Side-chain swaps in a minibinder against a cytochrome P460 domain protein

The target was a cytochrome P460 domain-containing protein from Nitrospirota.

Target sequence: MESGAGSSSLAKASTATPKDGQLALPTGYQNWPTFLSGVQRPDAKQVRELFINAIGAKTNVGQPFPNGTVMVMELYKAKMAGETPEAGADGQLIKGDLAKVFVMGKGEGWGQEVPDNLKNGQWVFAAYGPDGKALAEDFTKCRACHAPLAQKDFVHRYDEYFEKRMAR

Starting minibinder: MTEPERKRAEEELIEIMQGFFDFMGQLEEAIDESGALGEKEKAEAREVLRIIMFAMSDIFTALMKFIQSQ

Predicted complex (target, then binder):
């Protein structure tokens, strides 16, 4: 006789370990704490907006981000005046159209089904178009670019985030 | 190296890395949008870029470790 009463509620628990491309685009991420805002990439003619969930935002400087951390990066094309980027009042690039949204998330046992030199700790990556549809990407580029940053938990602009967070 | 010099070197390497991988992304887009390449040729070109990115990741990692050891 199975116990089904209120002492134990069994949901069918899935401890699915997402692979690259399987990480969800979080709803409402634009209301999350800011990781970094208005990040300038002039050589790429891009402006990026980065967000971090509440779990990750509680991380102390010098520590790796805990499991459950999710970061979202919006990649905007710079607004153009002909072939030259249009400059805002402060001389910075102006956000044009949203081009892509990248997601990275960390969880226990995640990110291990890749070549050793592309392991980024337990981080996993996903990408979305401006319409919110998942992109079928090969995440080698993401992993290769993040891999050299092991001492910063594989997170670009780690020091800049904490410096700016302390200044807020 | 002093700590400020080491941090500056790290930041410069990171900018170079980011620029390199941004350029790789531009090449991937050009391959995917090519009207001159069939799907097999596109797959082969993307694989060449994967090999290049594997190698450069190892090189950047080695350079980062060197800087951090100074």
């Amino acid at each position: 006789m199975e116990s089904g009463a209120g002492s134990s509620s069994l949901a069918k628990a899935s401890t699915a370990t997402p692979k690259d491309g399987q990480l969800a685009l979080p709803t409402g991420y634009q209301n999350w704490p800011t990781f970094l805002s208005g990040v300038q990439r002039p050589d790429a003619k891009q402006v990026r907006e980065l967000f971090i969930n509440a779990i990750g935002a509680k991380t102390n400087v010098g520590q790796p981000f805990p499991n459950g951390t999710v970061m979202v990066m919006e990649l905007y094309k710079a607004k153009m005046a002909g072939e030259t980027p249009e400059a805002g009042a402060d001389g910075q690039l102006i956000k044009g159209d949203l081009a892509k949204v990248f997601v990275m998330g960390k969880g226990e046992g995640w990110g291990q089904e890749v070549p050793d030199n592309l392991k980024n700790g337990q981080w996993v990556f996903a990408a979305y178009g401006p319409d919110g549809k998942a992109l079928a990407e090969d995440f080698t580029k993401c992993r290769a670019c993040h891999a050299p940053l092991a001492q910063k938990d594989f997170v670009h602009r780690y020091d800049e985030y904490f410096e700016k967070r302390m200044a807020r | 190296m002093t700590e400020p010099e080491r941090k500056r070197a790290e930041e410069e390497l990171i900018e170079i890395m980011q620029g390199f991988f941004d350029f790789m992304g531009q090449l991937e887009e050009a391959i995917d949008e090519s009207g001159a390449l069939g799907e097999k040729e596109k797959a082969e070109a993307r694989e060449v870029l994967r090999i290049i990115m594997f190698a450069m990741s190892d090189i950047f990692t080695a350079l980062m470790k060197f800087i951090q050891s100074q």

Every structure and binding outcome here was predicted by computation, and none was measured.

We begin with the binder swaps R50F and F60E, both in helix 2. R50 had formed a salt bridge with target D138 and a hydrogen bond with target T140, while F60 rested on target P148. Swapped into the starting design, the pair severely impaired predicted binding. The binder could not be placed reliably, so lost polar contacts and a charge beside proline were only possible explanations.

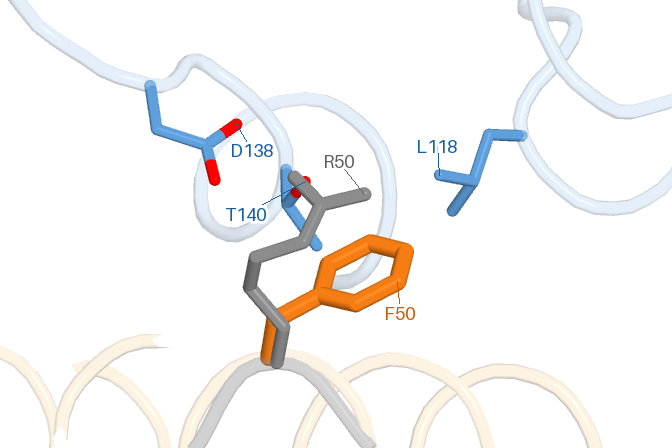
R50F laid onto the earlier pose near target L118, D138 and T140, with the old side chain gray, the new one orange and target residues blue. Dashes in these pictures mark polar contacts in a single prediction; a bond that most other predictions lack is treated as absent in the text.

Next came D22Y and E28D. In helix 1, D22 had paired with target R41 and R48, while E28 grazed target K141. Given these swaps, expected binding was greatly diminished. Y22 touched only target A44, D28 had no steady partner, and binder Q18 stopped packing against target H156. The bulky tyrosine may have disturbed the helix's fit.

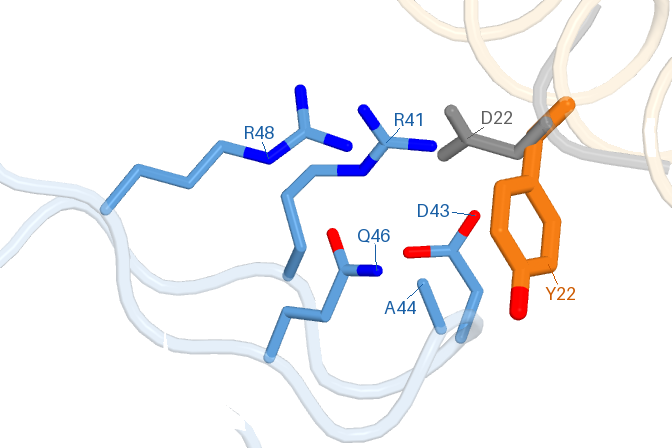
D22Y beside target R41, A44 and R48.

M17I and F21Y changed the middle of helix 1, where M17 had touched target P148 and F21 lay against target K141, A144 and C145. This variant was a stronger predicted binder and became the best design so far. I17 kept the proline contact, Y21 kept the alanine and cysteine, and binder K7 gained a salt bridge to target D159. Either swap might have helped the helix settle.

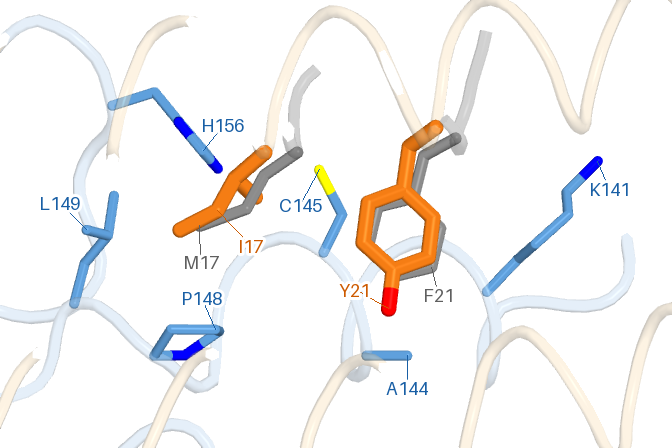
M17I and F21Y with target K141, A144, C145 and P148.

On that background came E11D and F60Y. E11 had sat near the like-charged target D159 and E163, and F60 on target P148. Together the swaps sharply weakened modelled binding. No dependable pose emerged, so contacts could not explain why such modest changes cost so much.

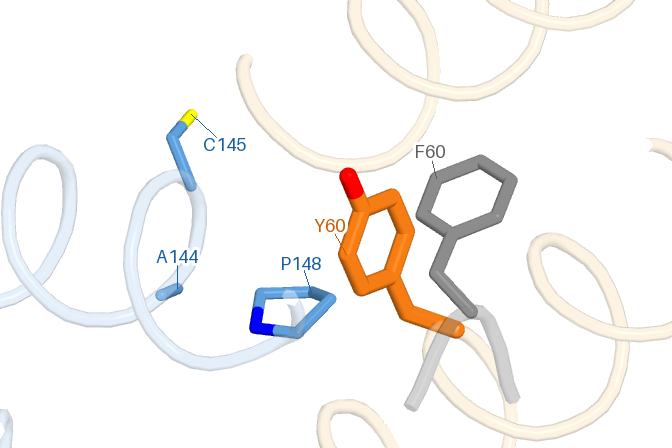
F60Y near target A144, C145 and P148.

Another variant combined I14L and S57W. I14 had leaned on target L149, and S57 hydrogen-bonded to the backbone of target A144. Binding was expected to be much poorer. The complex was uncertain, but a serine so close to the target's backbone probably left little room for tryptophan.

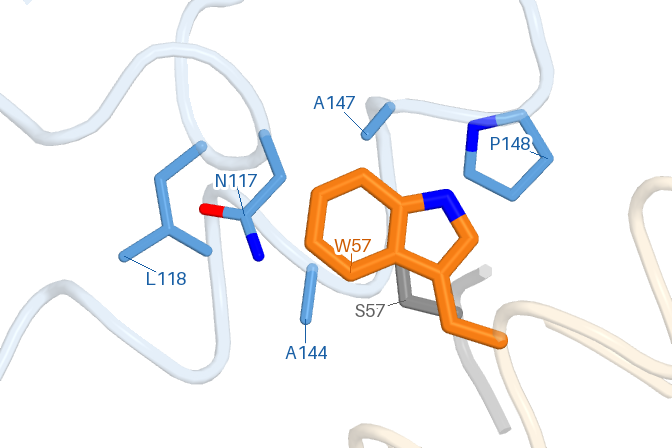
S57W among target N117, A144 and P148.

Q18E and S57Y replaced that same serine along with a glutamine that had hydrogen-bonded to target R41 and H156. This variant was a far weaker predicted binder than the best design so far. Again there was no trustworthy pose, and a ring at binder position 57 was the shared suspect, though never tested alone.

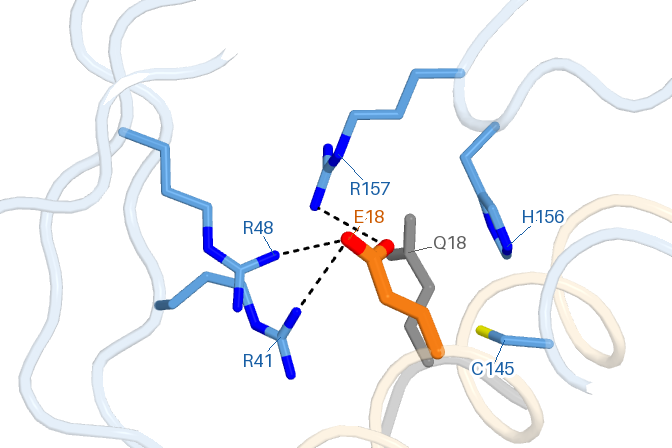
Q18E near target R41, R48, H156 and R157.

K7N and R50L each replaced a positive side chain. K7 had paired with target D159 and E163, and R50 with target D138. Swapped in together, they badly impaired computed binding. N7 held no steady contact, and L50 only brushed target D138 and T140. Removing positive charge opposite these acidic patches was a plausible cause.

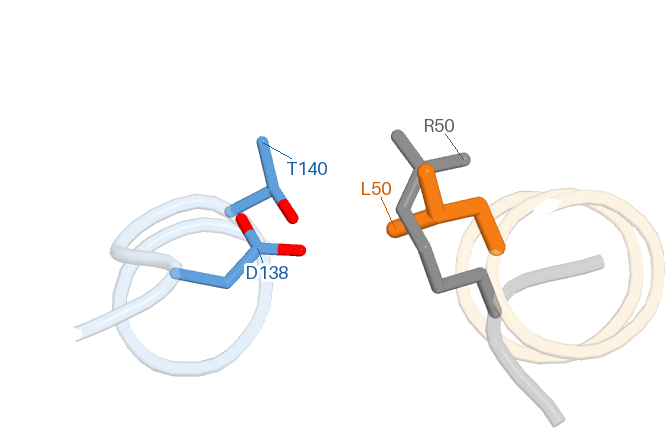
R50L beside target D138 and T140.

Then came E15A and Q26M. E15 had made a salt bridge with target R41, and Q26 a hydrogen bond to the backbone of target D43. Given this pair, expected binding was diminished. Both interactions disappeared, as did the bridge from binder K7 to target D159, suggesting that the nonpolar replacements offered little in return.

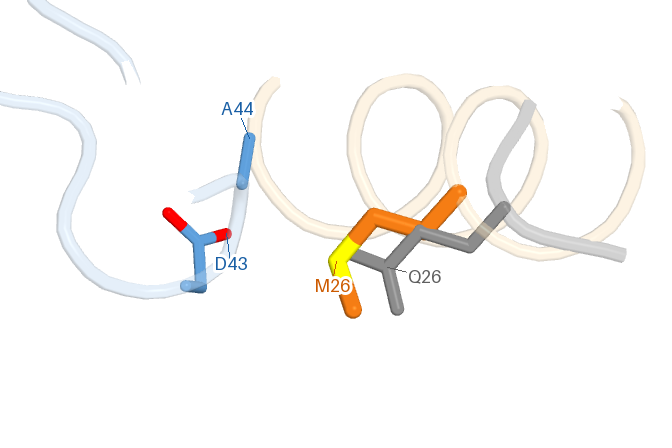
Q26M beside target D43 and A44.

I14E was paired with Y21F, a return to the starting phenylalanine. I14 had touched target L149, and Y21 target A144 and C145. The variant was a stronger predicted binder, and both swaps were carried forward. F21 kept the same partners. E14 still lay against target L149 but also reached target H156 and hydrogen-bonded to the backbone of target R157. That added anchor was the likelier source of the gain.

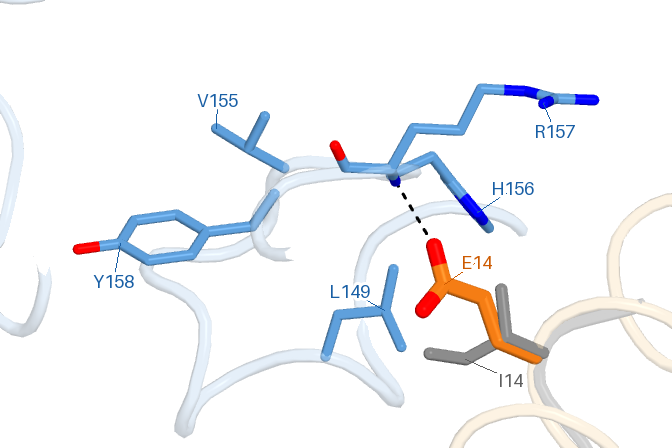
I14E with target L149, H156 and R157.

T61A and Q68N shortened two side chains late in helix 2. T61 had skimmed target A147 and P148, while Q68 hydrogen-bonded to target Q151. The change did not appreciably alter predicted binding, and was not kept. A61 packed against the proline, and N68 touched the glutamine without the hydrogen bond. A new salt bridge from binder E10 to target K152 may have compensated.

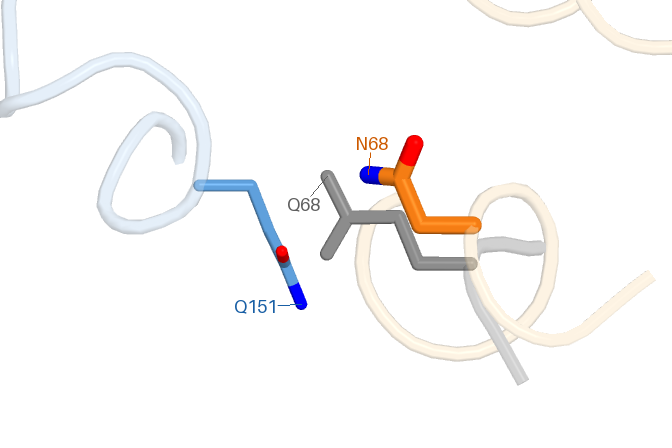
Q68N beside target Q151.

F54N and F60Y altered two aromatic residues. F54 had covered target L118, T140 and A144, and F60 target P148. Expected binding was essentially unaltered, so the best design so far stood. N54 hydrogen-bonded to target N117, perhaps offsetting lost packing, and Y60 stayed on the proline. This cast suspicion on E11D in the earlier F60Y pairing, although the background differed.

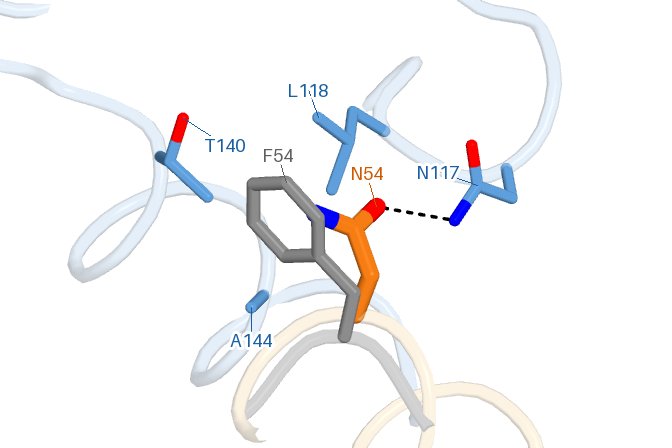
F54N among target N117, L118, T140 and A144.

Q18E appeared again, now with D58N. Q18 had hydrogen-bonded to target R41 and H156, and D58 to target N117. The variant was predicted to be about equally effective and was set aside. E18 formed salt bridges with target R41, R48 and R157, while N58 scarcely reached its partner. Gains and losses may have cancelled, and the tolerance of E18 further implicated the earlier S57Y.

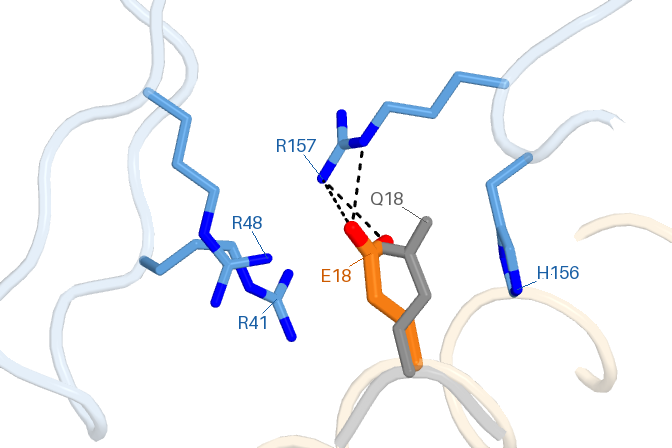
Q18E with target R41, R48, H156 and R157.

D22A and F60A trimmed two residues to alanine. D22 had bridged to target R41 and R48, and F60 lay on target P148. Swapped into the best design so far, they left modelled binding about the same and were not retained. A22 lost the bridges, while A60 still touched the proline. Those bridges thus seemed dispensable, pointing to bulk, or the accompanying E28D, as the trouble in the D22Y variant.

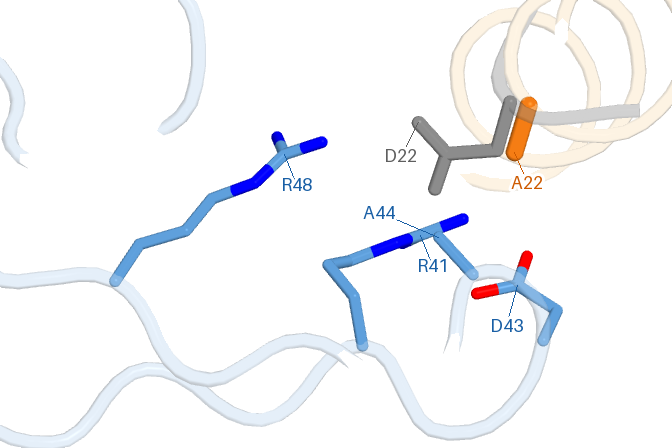
D22A near target R41, D43, A44 and R48.

D22N and Q26M revisited that arginine-facing aspartate and the glutamine bonded to the backbone of target D43. Expected binding hardly moved, and neither swap was kept. N22 hydrogen-bonded to target D43 and R48, while M26 made only glancing contact. E15A now looked the likelier cause of the earlier drop with Q26M, unless N22 was compensating here.

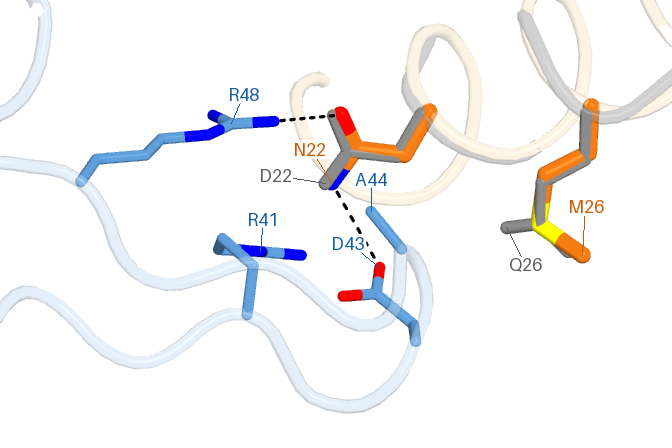
D22N and Q26M with target R41, D43, A44 and R48.

T61F and M64V changed two lightly engaged residues, T61 near target A147 and P148, and M64 near target P148 and L149. This variant was a weaker predicted binder. F61 packed against the proline and V64 remained marginal, but binder D58 lost its hydrogen bond to target N117. That bond had been lost harmlessly before, so the contacts gave no clear explanation.

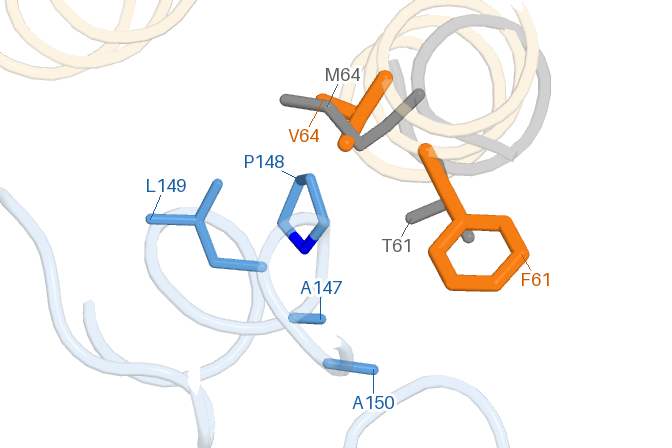
T61F and M64V near target A147, P148 and L149.

E14D and F54V shortened a side chain on each helix. E14 had contacted target L149, H156 and the R157 backbone, and F54 target L118, T140 and A144. The pair boosted predicted binding and was carried forward. D14 kept its partners and added a hydrogen bond to target H156, while V54 touched only target L118. Binder E15 gained a bridge to target R157, and binder I17 added packing against target C145 and H156. Meanwhile, binder Q18 lost its hydrogen bonds and binder R50 its salt bridge. A closer fit of helix 1 may have outweighed those losses.

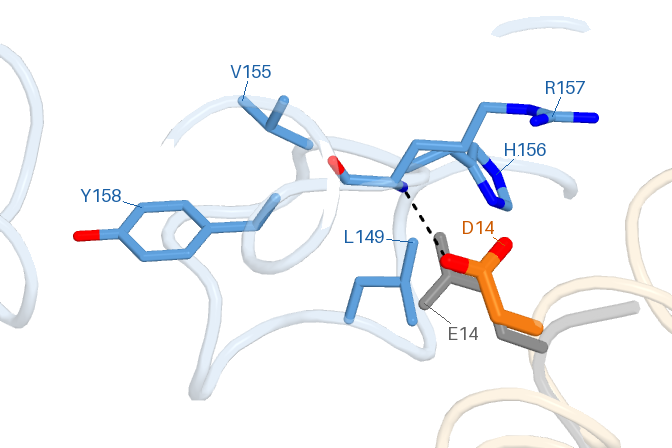
E14D with target L149, H156 and R157.

K7A came with the reversal D14E. K7 had touched target D159 and paired with target E163, while D14 hydrogen-bonded to target H156 and R157. Given both swaps, expected binding was about unchanged, and neither was adopted. A7 had no steady contact. E14 lost the hydrogen bond to the histidine, but binder Q18 regained one, and binder E10 and E11 no longer sat near target acids, which perhaps balanced the losses.

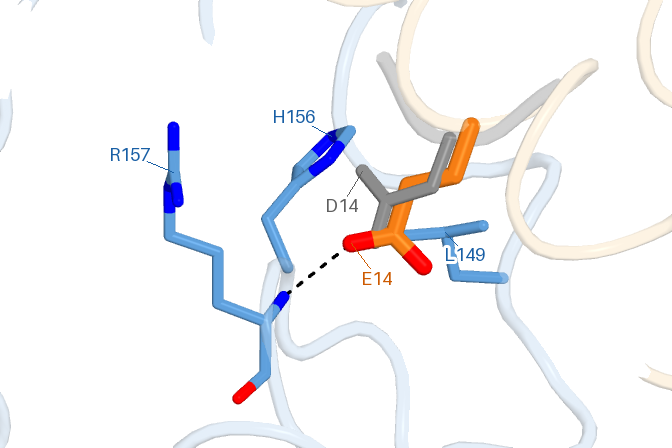
D14E beside target L149, H156 and R157.

V54Q and Q68T replaced residues resting on target L118 and Q151, respectively. The variant was predicted to bind about as well as the best design so far and did not replace it. Both contacts survived, and Q54 also reached target T140. Binder R50 regained its bridge to target D138 while binder D58 let go of target N117, apparently an even trade.

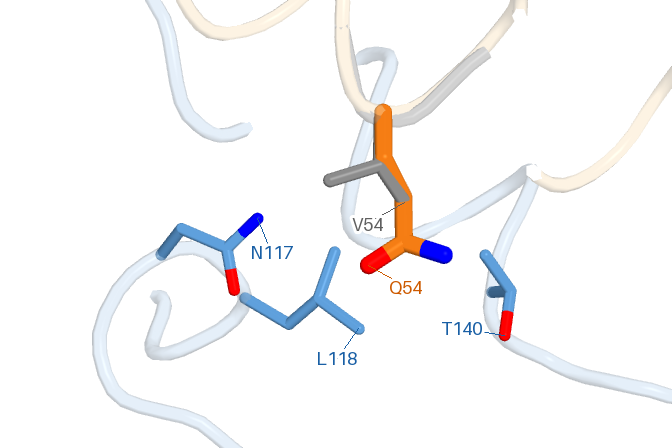
V54Q near target N117, L118 and T140.

The best design overall differed from the start by I14D, M17I and F54V. It had a confidently modelled interface and was predicted to bind far better.

Its sequence was: MTEPERKRAEEELDEIIQGFFDFMGQLEEAIDESGALGEKEKAEAREVLRIIMVAMSDIFTALMKFIQSQ

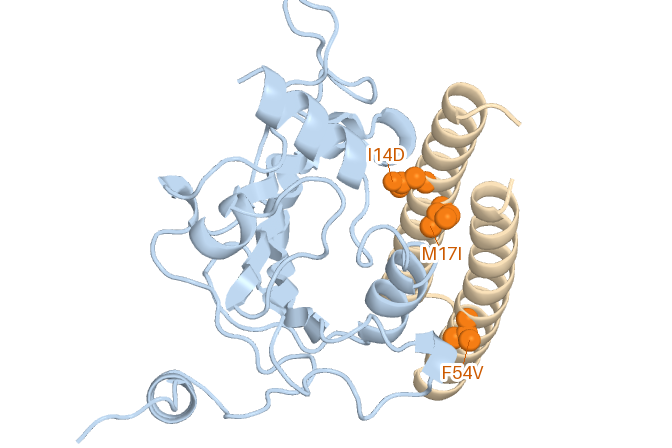
The whole final complex, with the target pale blue, the binder pale orange and the side chains changed by I14D, M17I and F54V as orange spheres.

So what did this target want? Because swaps came in pairs, the lessons for single positions remained inferences. On binder helix 1, the predictions favored an acid at 14 to meet target H156 and the R157 backbone, and glutamate at 15 facing target R41 and R157. Beside these, they favored isoleucine at 17 and an aromatic ring at 21 over target A144, C145 and P148.

On helix 2, they favored a small serine at 57 against target A144, and probably arginine at 50 near target D138 and T140, even though its salt bridge came and went. Valine sufficed at 54, and binder positions 54, 60 and 68 each accepted several side chains. The predictions argued against large rings at 57 and hydrophobic replacements at 50, and more tentatively against rings at 22 or 61, glutamate at 60 and aspartate at 11.